# Substitutions in a helical minibinder against ketosteroid isomerase

A glutamine on a β-strand, polar among largely hydrophobic neighbours, marks the surface of bacterial ketosteroid isomerase addressed here by a 93-residue minibinder. All structures and outcomes below were computed rather than measured, and remain plausible but untested predictions.

Target sequence: MDTKIRLLEALYDRFNARDIDGVLASLTDDVAWANGMEGGHVHGPEAIRAYWTHQWSVIDPRVEPVGFHRRDGETVRVDVRQIVHDLKGTLLADAVVGHVFQFRGGKVARFDIEEA

Starting binder: MSEEELEKKAEELFEKFREKFRRFAELAISGKEEEAEEADELAKELSEMDKENERLRKELKKFGNTDFPSFGDIMNALGAIFAGPLEEVLKRQ

Initially, binder helix 1 laid Phe14, Arg18, Arg22 and Ile29 along the target between Asp86 and Ala95. Helix 3 covered the target's Tyr51, Val58 and Ile59 and set Phe82 against its strands, beside that glutamine, Gln82. Helix 4 met the target's Met37 loop. Each mutant was made from, and compared with, the best design so far, called the incumbent.

## Phe14Arg/Ile81Gly

Phe14Arg/Ile81Gly was predicted to impair binding. In binder helix 1, Phe14 had rested against the target's Asp86, while Ile81 in helix 3 had hydrogen-bonded through its backbone to the target's Gln82. The mutant could not be placed reliably. Glycine can make the same backbone bond, but its flexibility may have loosened the helix end that presented it.

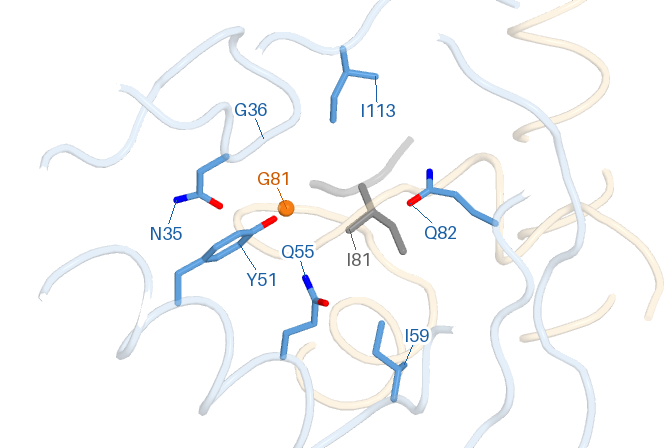
Ile81Gly laid onto the earlier pose near target Tyr51, Gln55 and Gln82, with the old side chain gray, the new one orange and target residues blue. Dashes in these pictures mark polar contacts in a single prediction; the text counts only contacts that most of the models share.

## Asp73Ser/Leu86Phe/Glu87Tyr

With Asp73Ser/Leu86Phe/Glu87Tyr, the modelled interface deteriorated sharply. Binder Asp73 had touched the target's Val58, and Glu87 had lain against target Met37 while hydrogen-bonding to the Gly39 backbone; Leu86 had no consistent partner. No dependable pose remained, so the loss could not be traced to one substitution.

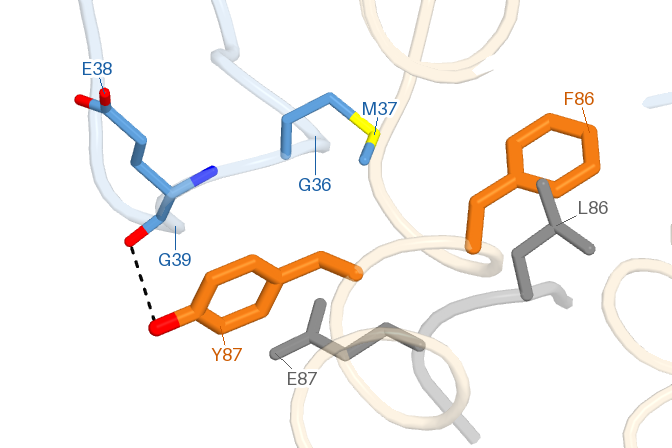
Glu87Tyr and Leu86Phe beside target Gly36, Met37, Glu38 and Gly39.

## Asp73Ala/Glu88Gln

Asp73Ala/Glu88Gln came out far behind in the prediction, and its placement was uncertain. Of the two binder residues, only Asp73 in helix 3 had steadily contacted the target, at Val58. Its replacement in both this mutant and the last suggested a role for the aspartate, although it was never changed alone.

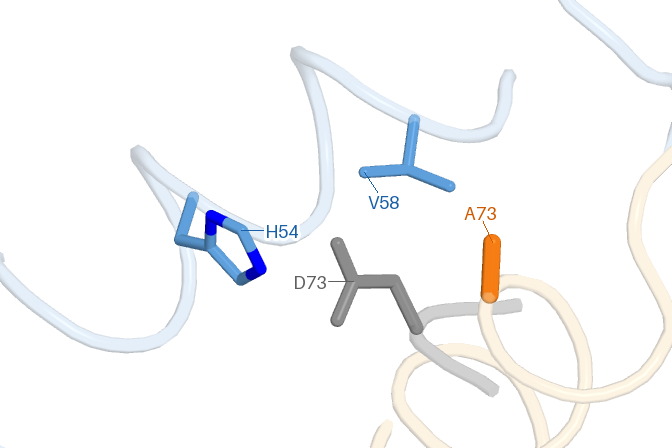
Asp73Ala near target His54 and Val58.

## Glu11Phe/Leu90Asp

Computed binding fell steeply with Glu11Phe/Leu90Asp. Binder Glu11 had made no lasting target contact, whereas Leu90 in helix 4 had leaned on the target's Met37. A carboxylate is a poor partner for methionine, which may explain why no convincing pose emerged, though the new phenylalanine could also have contributed.

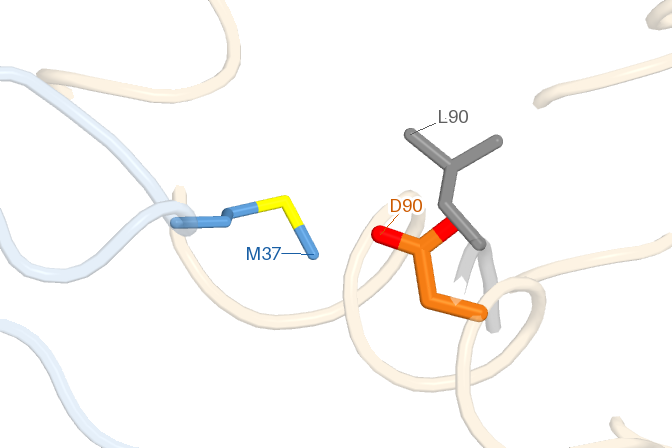
Leu90Asp next to target Met37.

## Arg18Asn/Glu87Asp

The predicted effect of Arg18Asn/Glu87Asp was strongly negative. Binder Arg18 had stretched across the target's Thr90 and Leu92, and Glu87 had reached its Met37 and Gly39. Both replacements were polar but shorter, and may have fallen short of those partners. The mutant had no trustworthy pose in which to check this.

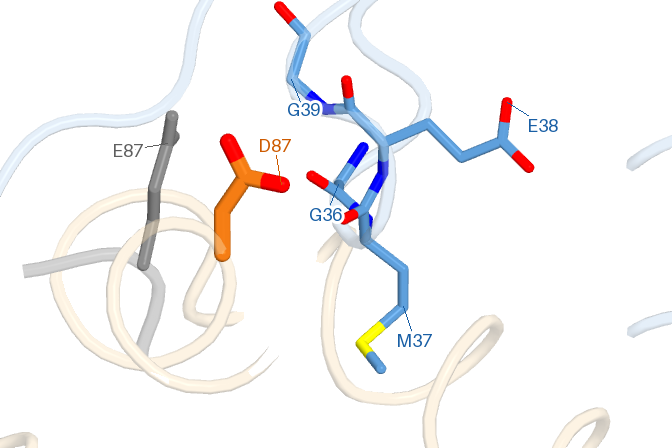
Glu87Asp beside the target loop from Gly36 to Gly39.

## Arg22Gln/Phe82Tyr

Arg22Gln/Phe82Tyr was predicted to improve binding greatly, and became the incumbent. Binder Tyr82 kept the phenylalanine's contacts with target Gln82, Val84, Ala93, Ala95 and Val97, and added hydrogen bonds to the backbone of Gln82 and Ala93. A hydroxyl on an already seated ring plausibly satisfied polar groups at the edge of this hydrophobic patch.

Binder Gln22 preserved the arginine's hydrogen bond to the target's Leu91 backbone and settled against Leu92. In helix 4, binder Lys91 gained a bond to target Gly36, while Glu87 lost its bond to Gly39 and Leu90 left Met37. The credit belonged to the pair of substitutions.

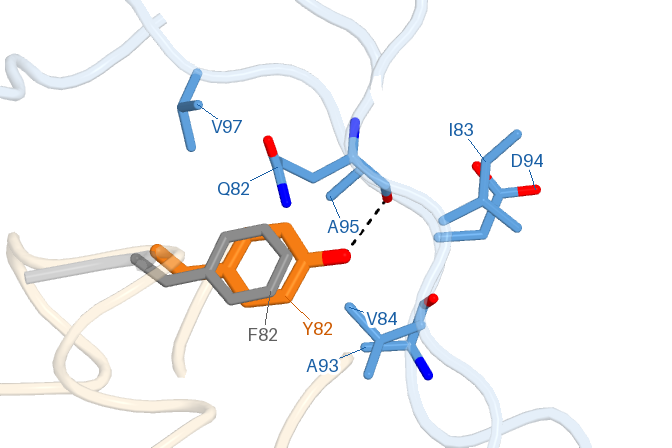
Phe82Tyr among target Gln82, Val84, Ala93, Ala95 and Val97.

## Gly84Asn/Pro85Asn

Gly84Asn/Pro85Asn came out behind in the prediction. Where the binder's loop entered helix 4, Pro85 had pressed against the target's Glu115; Asn85 only grazed it, as did both residues at position 84. Binder Ala80 gained a backbone bond to target Gly36, but Lys91 lost its own, and Ile74 left target Ile59. The turn may have depended on conformations that glycine adopts easily.

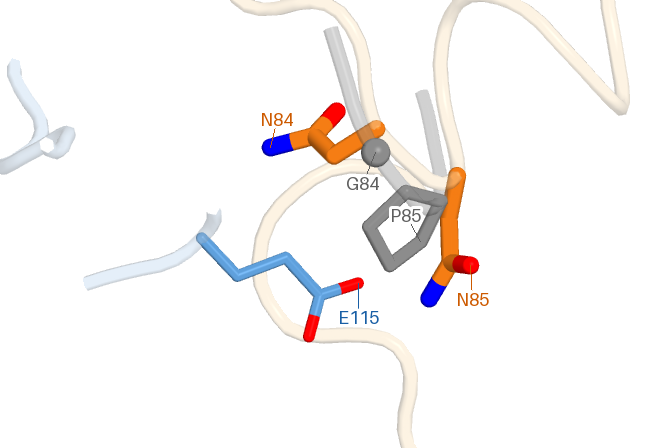
Gly84Asn and Pro85Asn near target Glu115.

## Ala25Val/Glu37Lys

Computed binding went down with Ala25Val/Glu37Lys. In binder helix 1, Ala25 had brushed the target's Leu92, and valine added only a glancing contact with Ala93. Position 37 in helix 2 had no steady partner with either charge. Binder Lys91 lost its hold on target Gly36 and Met37, a distant change that the local contacts did not explain.

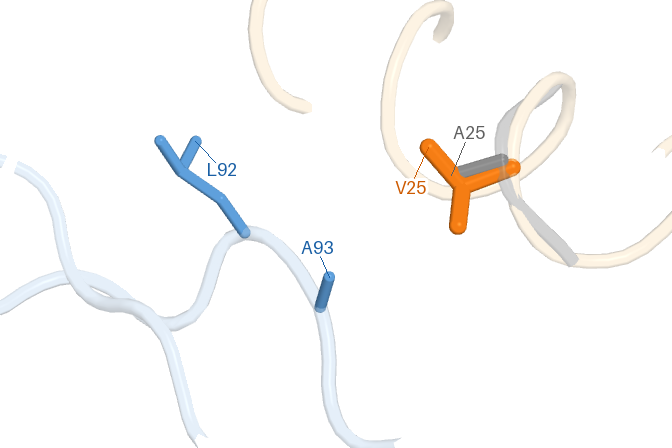
Ala25Val beside target Leu92 and Ala93.

## Gln22Arg/Ala25Ile/Tyr82Phe

The modelled interface deteriorated badly under Gln22Arg/Ala25Ile/Tyr82Phe. Binder Phe82 retained the ring contacts but not the hydrogen bonds to target Gln82 and Ala93, and Arg22 failed to bond to target Leu91. Ile25, like valine before it, merely skimmed the target's Leu92 and Ala93. Binder Phe14, Ile29 and Ile74 also lost contacts, suggesting a broadly looser fit.

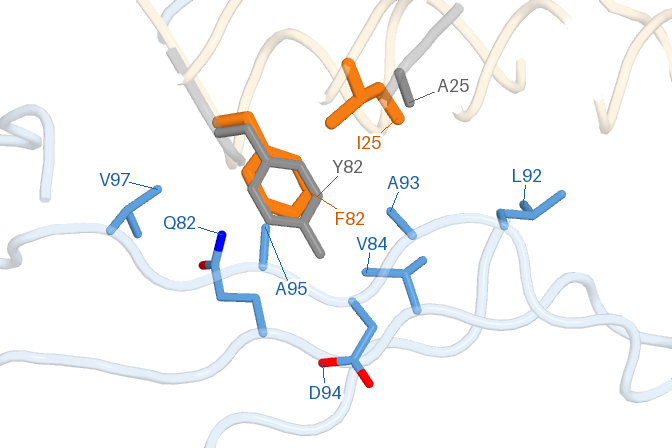
Tyr82Phe and Ala25Ile against target Gln82, Val84, Leu92, Ala93 and Ala95.

## Ala83Gly/Pro85Asn

Ala83Gly/Pro85Asn came out ahead in the prediction and was carried forward. Binder Ala83 had rested on the target's Ile113, whereas Gly83 lightly touched Met37, and Asn85 again weakened the contact with target Glu115. Binder Phe21 gained target Leu92, while Ala80 and Lys91 lost contacts with the Met37 loop.

These contacts did not readily explain the gain. Since Pro85Asn had also appeared in a losing mutant, the difference probably lay in having glycines at both 83 and 84, which may have eased the turn.

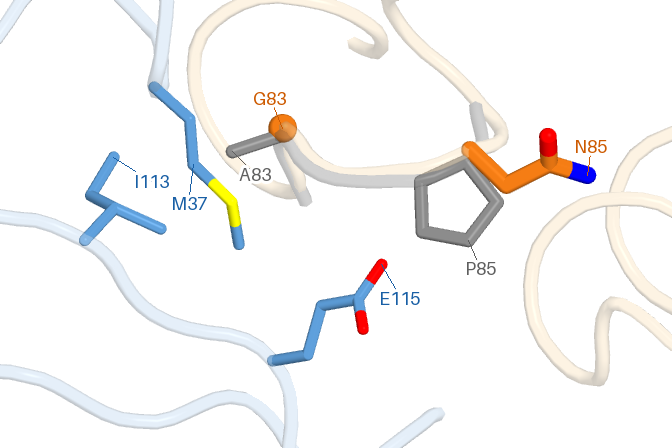
Ala83Gly and Pro85Asn near target Met37, Ile113 and Glu115.

## Phe14Tyr/Ile74Trp

Phe14Tyr/Ile74Trp was predicted to impair binding severely, and the binder shifted on the target. Binder Phe14 had lain against target Asp86, and Ile74 had been in slight contact with Val58, Ile59 and Leu92. Both new rings instead met the target's Met37, with Tyr14 hydrogen-bonding to Glu38, while binder Phe21 and Gln22 lost contacts with target Leu92 and Leu91. The larger side chains may not have fitted the original arrangement.

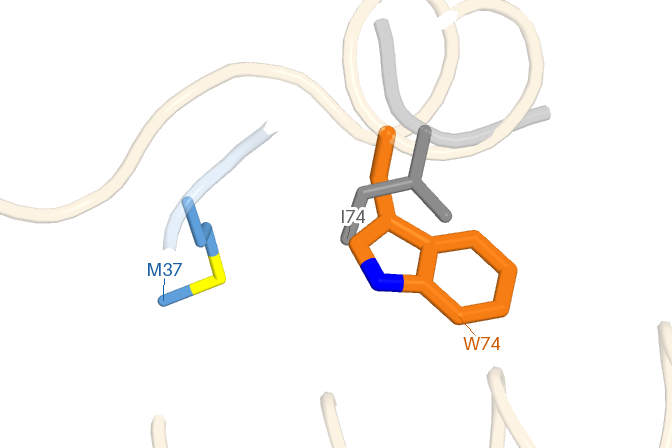
Ile74Trp near target Met37, with the old binder laid onto the new pose.

## Phe21Leu/Ile29Ala/Tyr82Phe

Phe21Leu/Ile29Ala/Tyr82Phe had a large negative predicted effect. Binder Leu21 scarcely reached the target's Leu92, Ala29 exchanged side-chain contact with target Ala95 for a backbone bond to Ala116, and Phe82 lacked the hydrogen bond to target Gln82. Binder Phe14 lost target Asp86, and Arg18 lost both its salt bridge to that residue and its contact with Leu92. Trimming helix 1 while removing the hydroxyl probably left too little to hold the helix in place.

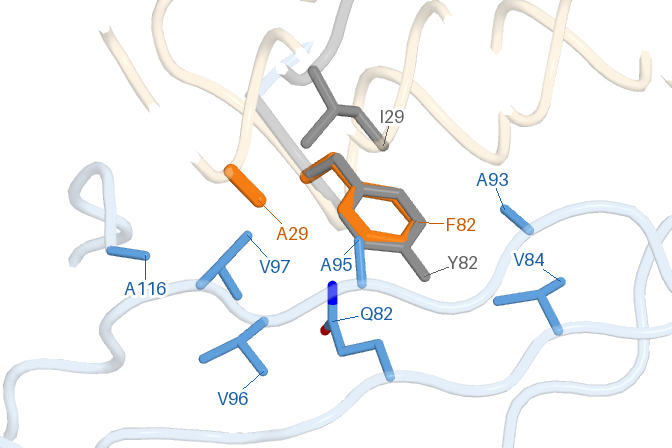
Tyr82Phe and Ile29Ala near target Gln82, Val84, Ala95, Val97 and Ala116.

## Ile81Gln/Gly83Glu

Computed binding dropped markedly with Ile81Gln/Gly83Glu, and no reliable pose was found. Binder Ile81 had supplied the backbone bond to the target's Gln82, and Gly83 had sat close to target Met37. Glutamate brought bulk and charge into a turn that had accepted alanine and glycine. Alternatively, position 81 may have needed its hydrophobic side chain, consistent with the earlier glycine mutant.

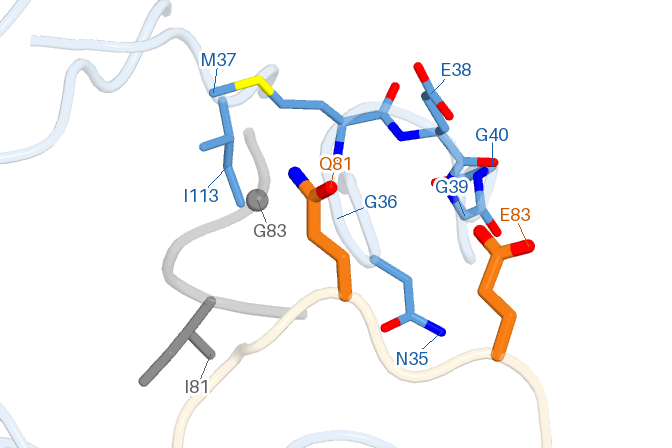
Ile81Gln and Gly83Glu laid onto the earlier pose beside target Asn35 to Gly40 and Ile113.

## Gln22Arg/Tyr82Phe

Gln22Arg/Tyr82Phe, which restored both starting residues, fell far behind in the prediction. Binder Arg22 still touched the target's Leu91 but lacked glutamine's backbone bond and its contact with Leu92. Binder Phe82 covered the same patch without bonding to target Gln82. New contacts from binder Asn76 and Leu78, to target Met37 and Leu92 respectively, did not compensate. The reversal supported the value of the pair without separating its members.

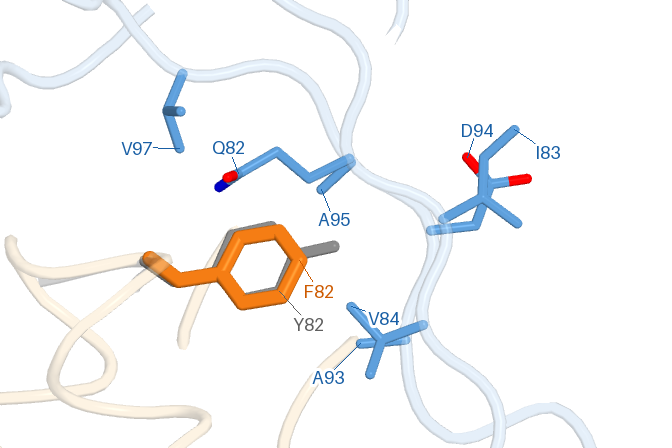
Tyr82Phe among target Gln82, Val84, Ala93, Ala95 and Val97.

## Arg18Ala/Phe21Leu/Pro69Gln

The modelled interface improved with Arg18Ala/Phe21Leu/Pro69Gln, which became the incumbent. Binder Pro69, in the loop before helix 3, had lacked a steady partner, but Gln69 hydrogen-bonded to the target's Val58 backbone. Leu21 maintained the contact with target Leu92, while Ala18 gave up the salt bridge to target Asp86 and only skimmed Thr90 to Leu92.

Binder Phe14 gained target Thr90 and Ala77 gained Val58, although Leu78 left Ile59. The new hydrogen bond and the repacking may have outweighed the lost salt bridge. Evidently neither a shorter residue at 18 nor leucine at 21 was harmful in every setting.

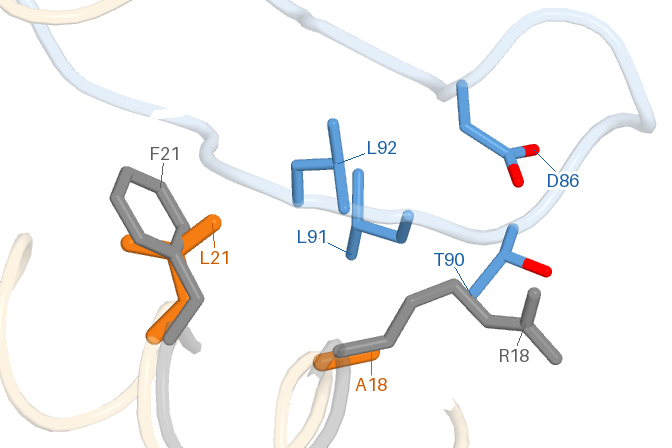
Arg18Ala and Phe21Leu beside target Asp86, Thr90, Leu91 and Leu92.

## Gln69Glu/Leu78Glu

Gln69Glu/Leu78Glu was predicted to impair binding. Binder Glu69 lost the bond to the target's Val58 backbone and placed a negative charge near target Asp86. In helix 3, Leu78 had nestled against target Val84 and Ala93, which Glu78 only grazed. Charge repulsion and a carboxylate in a hydrophobic patch were both plausible causes, and a renewed contact between binder Asp73 and target Val58 did not offset the loss.

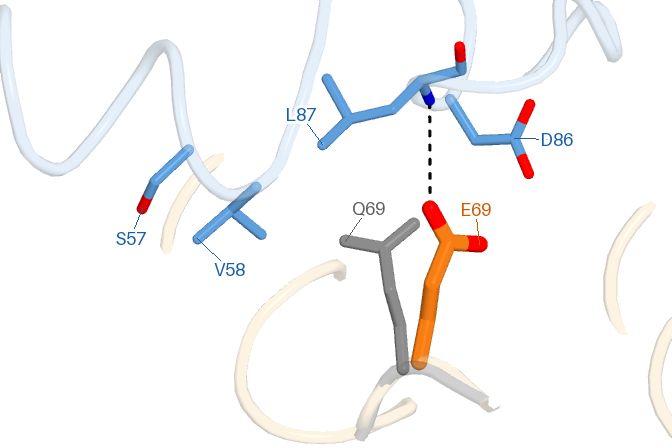
Gln69Glu near target Ser57, Val58, Asp86 and Leu87.

## The final design and what the target wants

The best design carried Arg18Ala/Phe21Leu/Arg22Gln/Pro69Gln/Phe82Tyr/Ala83Gly/Pro85Asn. It came out far ahead of the start in the prediction, with a confidently modelled interface.

Final binder: MSEEELEKKAEELFEKFAEKLQRFAELAISGKEEEAEEADELAKELSEMDKENERLRKELKKFGNTDFQSFGDIMNALGAIYGGNLEEVLKRQ

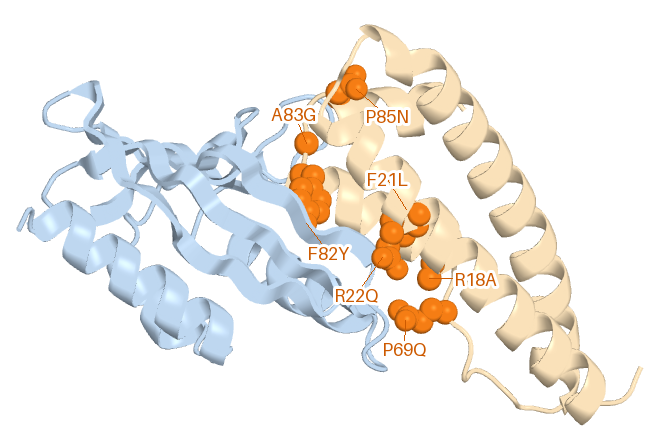
The final complex, with the target pale blue, the binder pale orange and side chains that differ from the start as orange spheres.

The predictions favored hydrophobic coverage of the target's strands, secured by hydrogen bonds to its backbone. Chief among these was the pairing of binder Tyr82, covering target Val84, Ala93, Ala95 and Val97 and bonding to Gln82, with binder Gln22, bonding to target Leu91. A neutral amide at binder position 69 suited the target's Val58 backbone.

Around them, the favored design kept nonpolar side chains: Phe14 at target Asp86 and Thr90, Leu21 at Leu92, Ile29 at Ala95, Ala77 at Val58 and Ile59, and Leu78 at Val84 and Ala93. Binder Ala80 and Ile81 made backbone bonds to target Gly36 and Gln82, glycines at 83 and 84 formed the turn, and Glu87 lay against the target's Met37 loop.

The predictions disfavored mutants that removed the hydroxyl at binder position 82, put acids at 69, 78, 83 or 90, enlarged 14, 25 or 74, or replaced Asp73, Ile81 or Glu87. Because every mutant combined substitutions, each of these position-specific preferences remains an inference.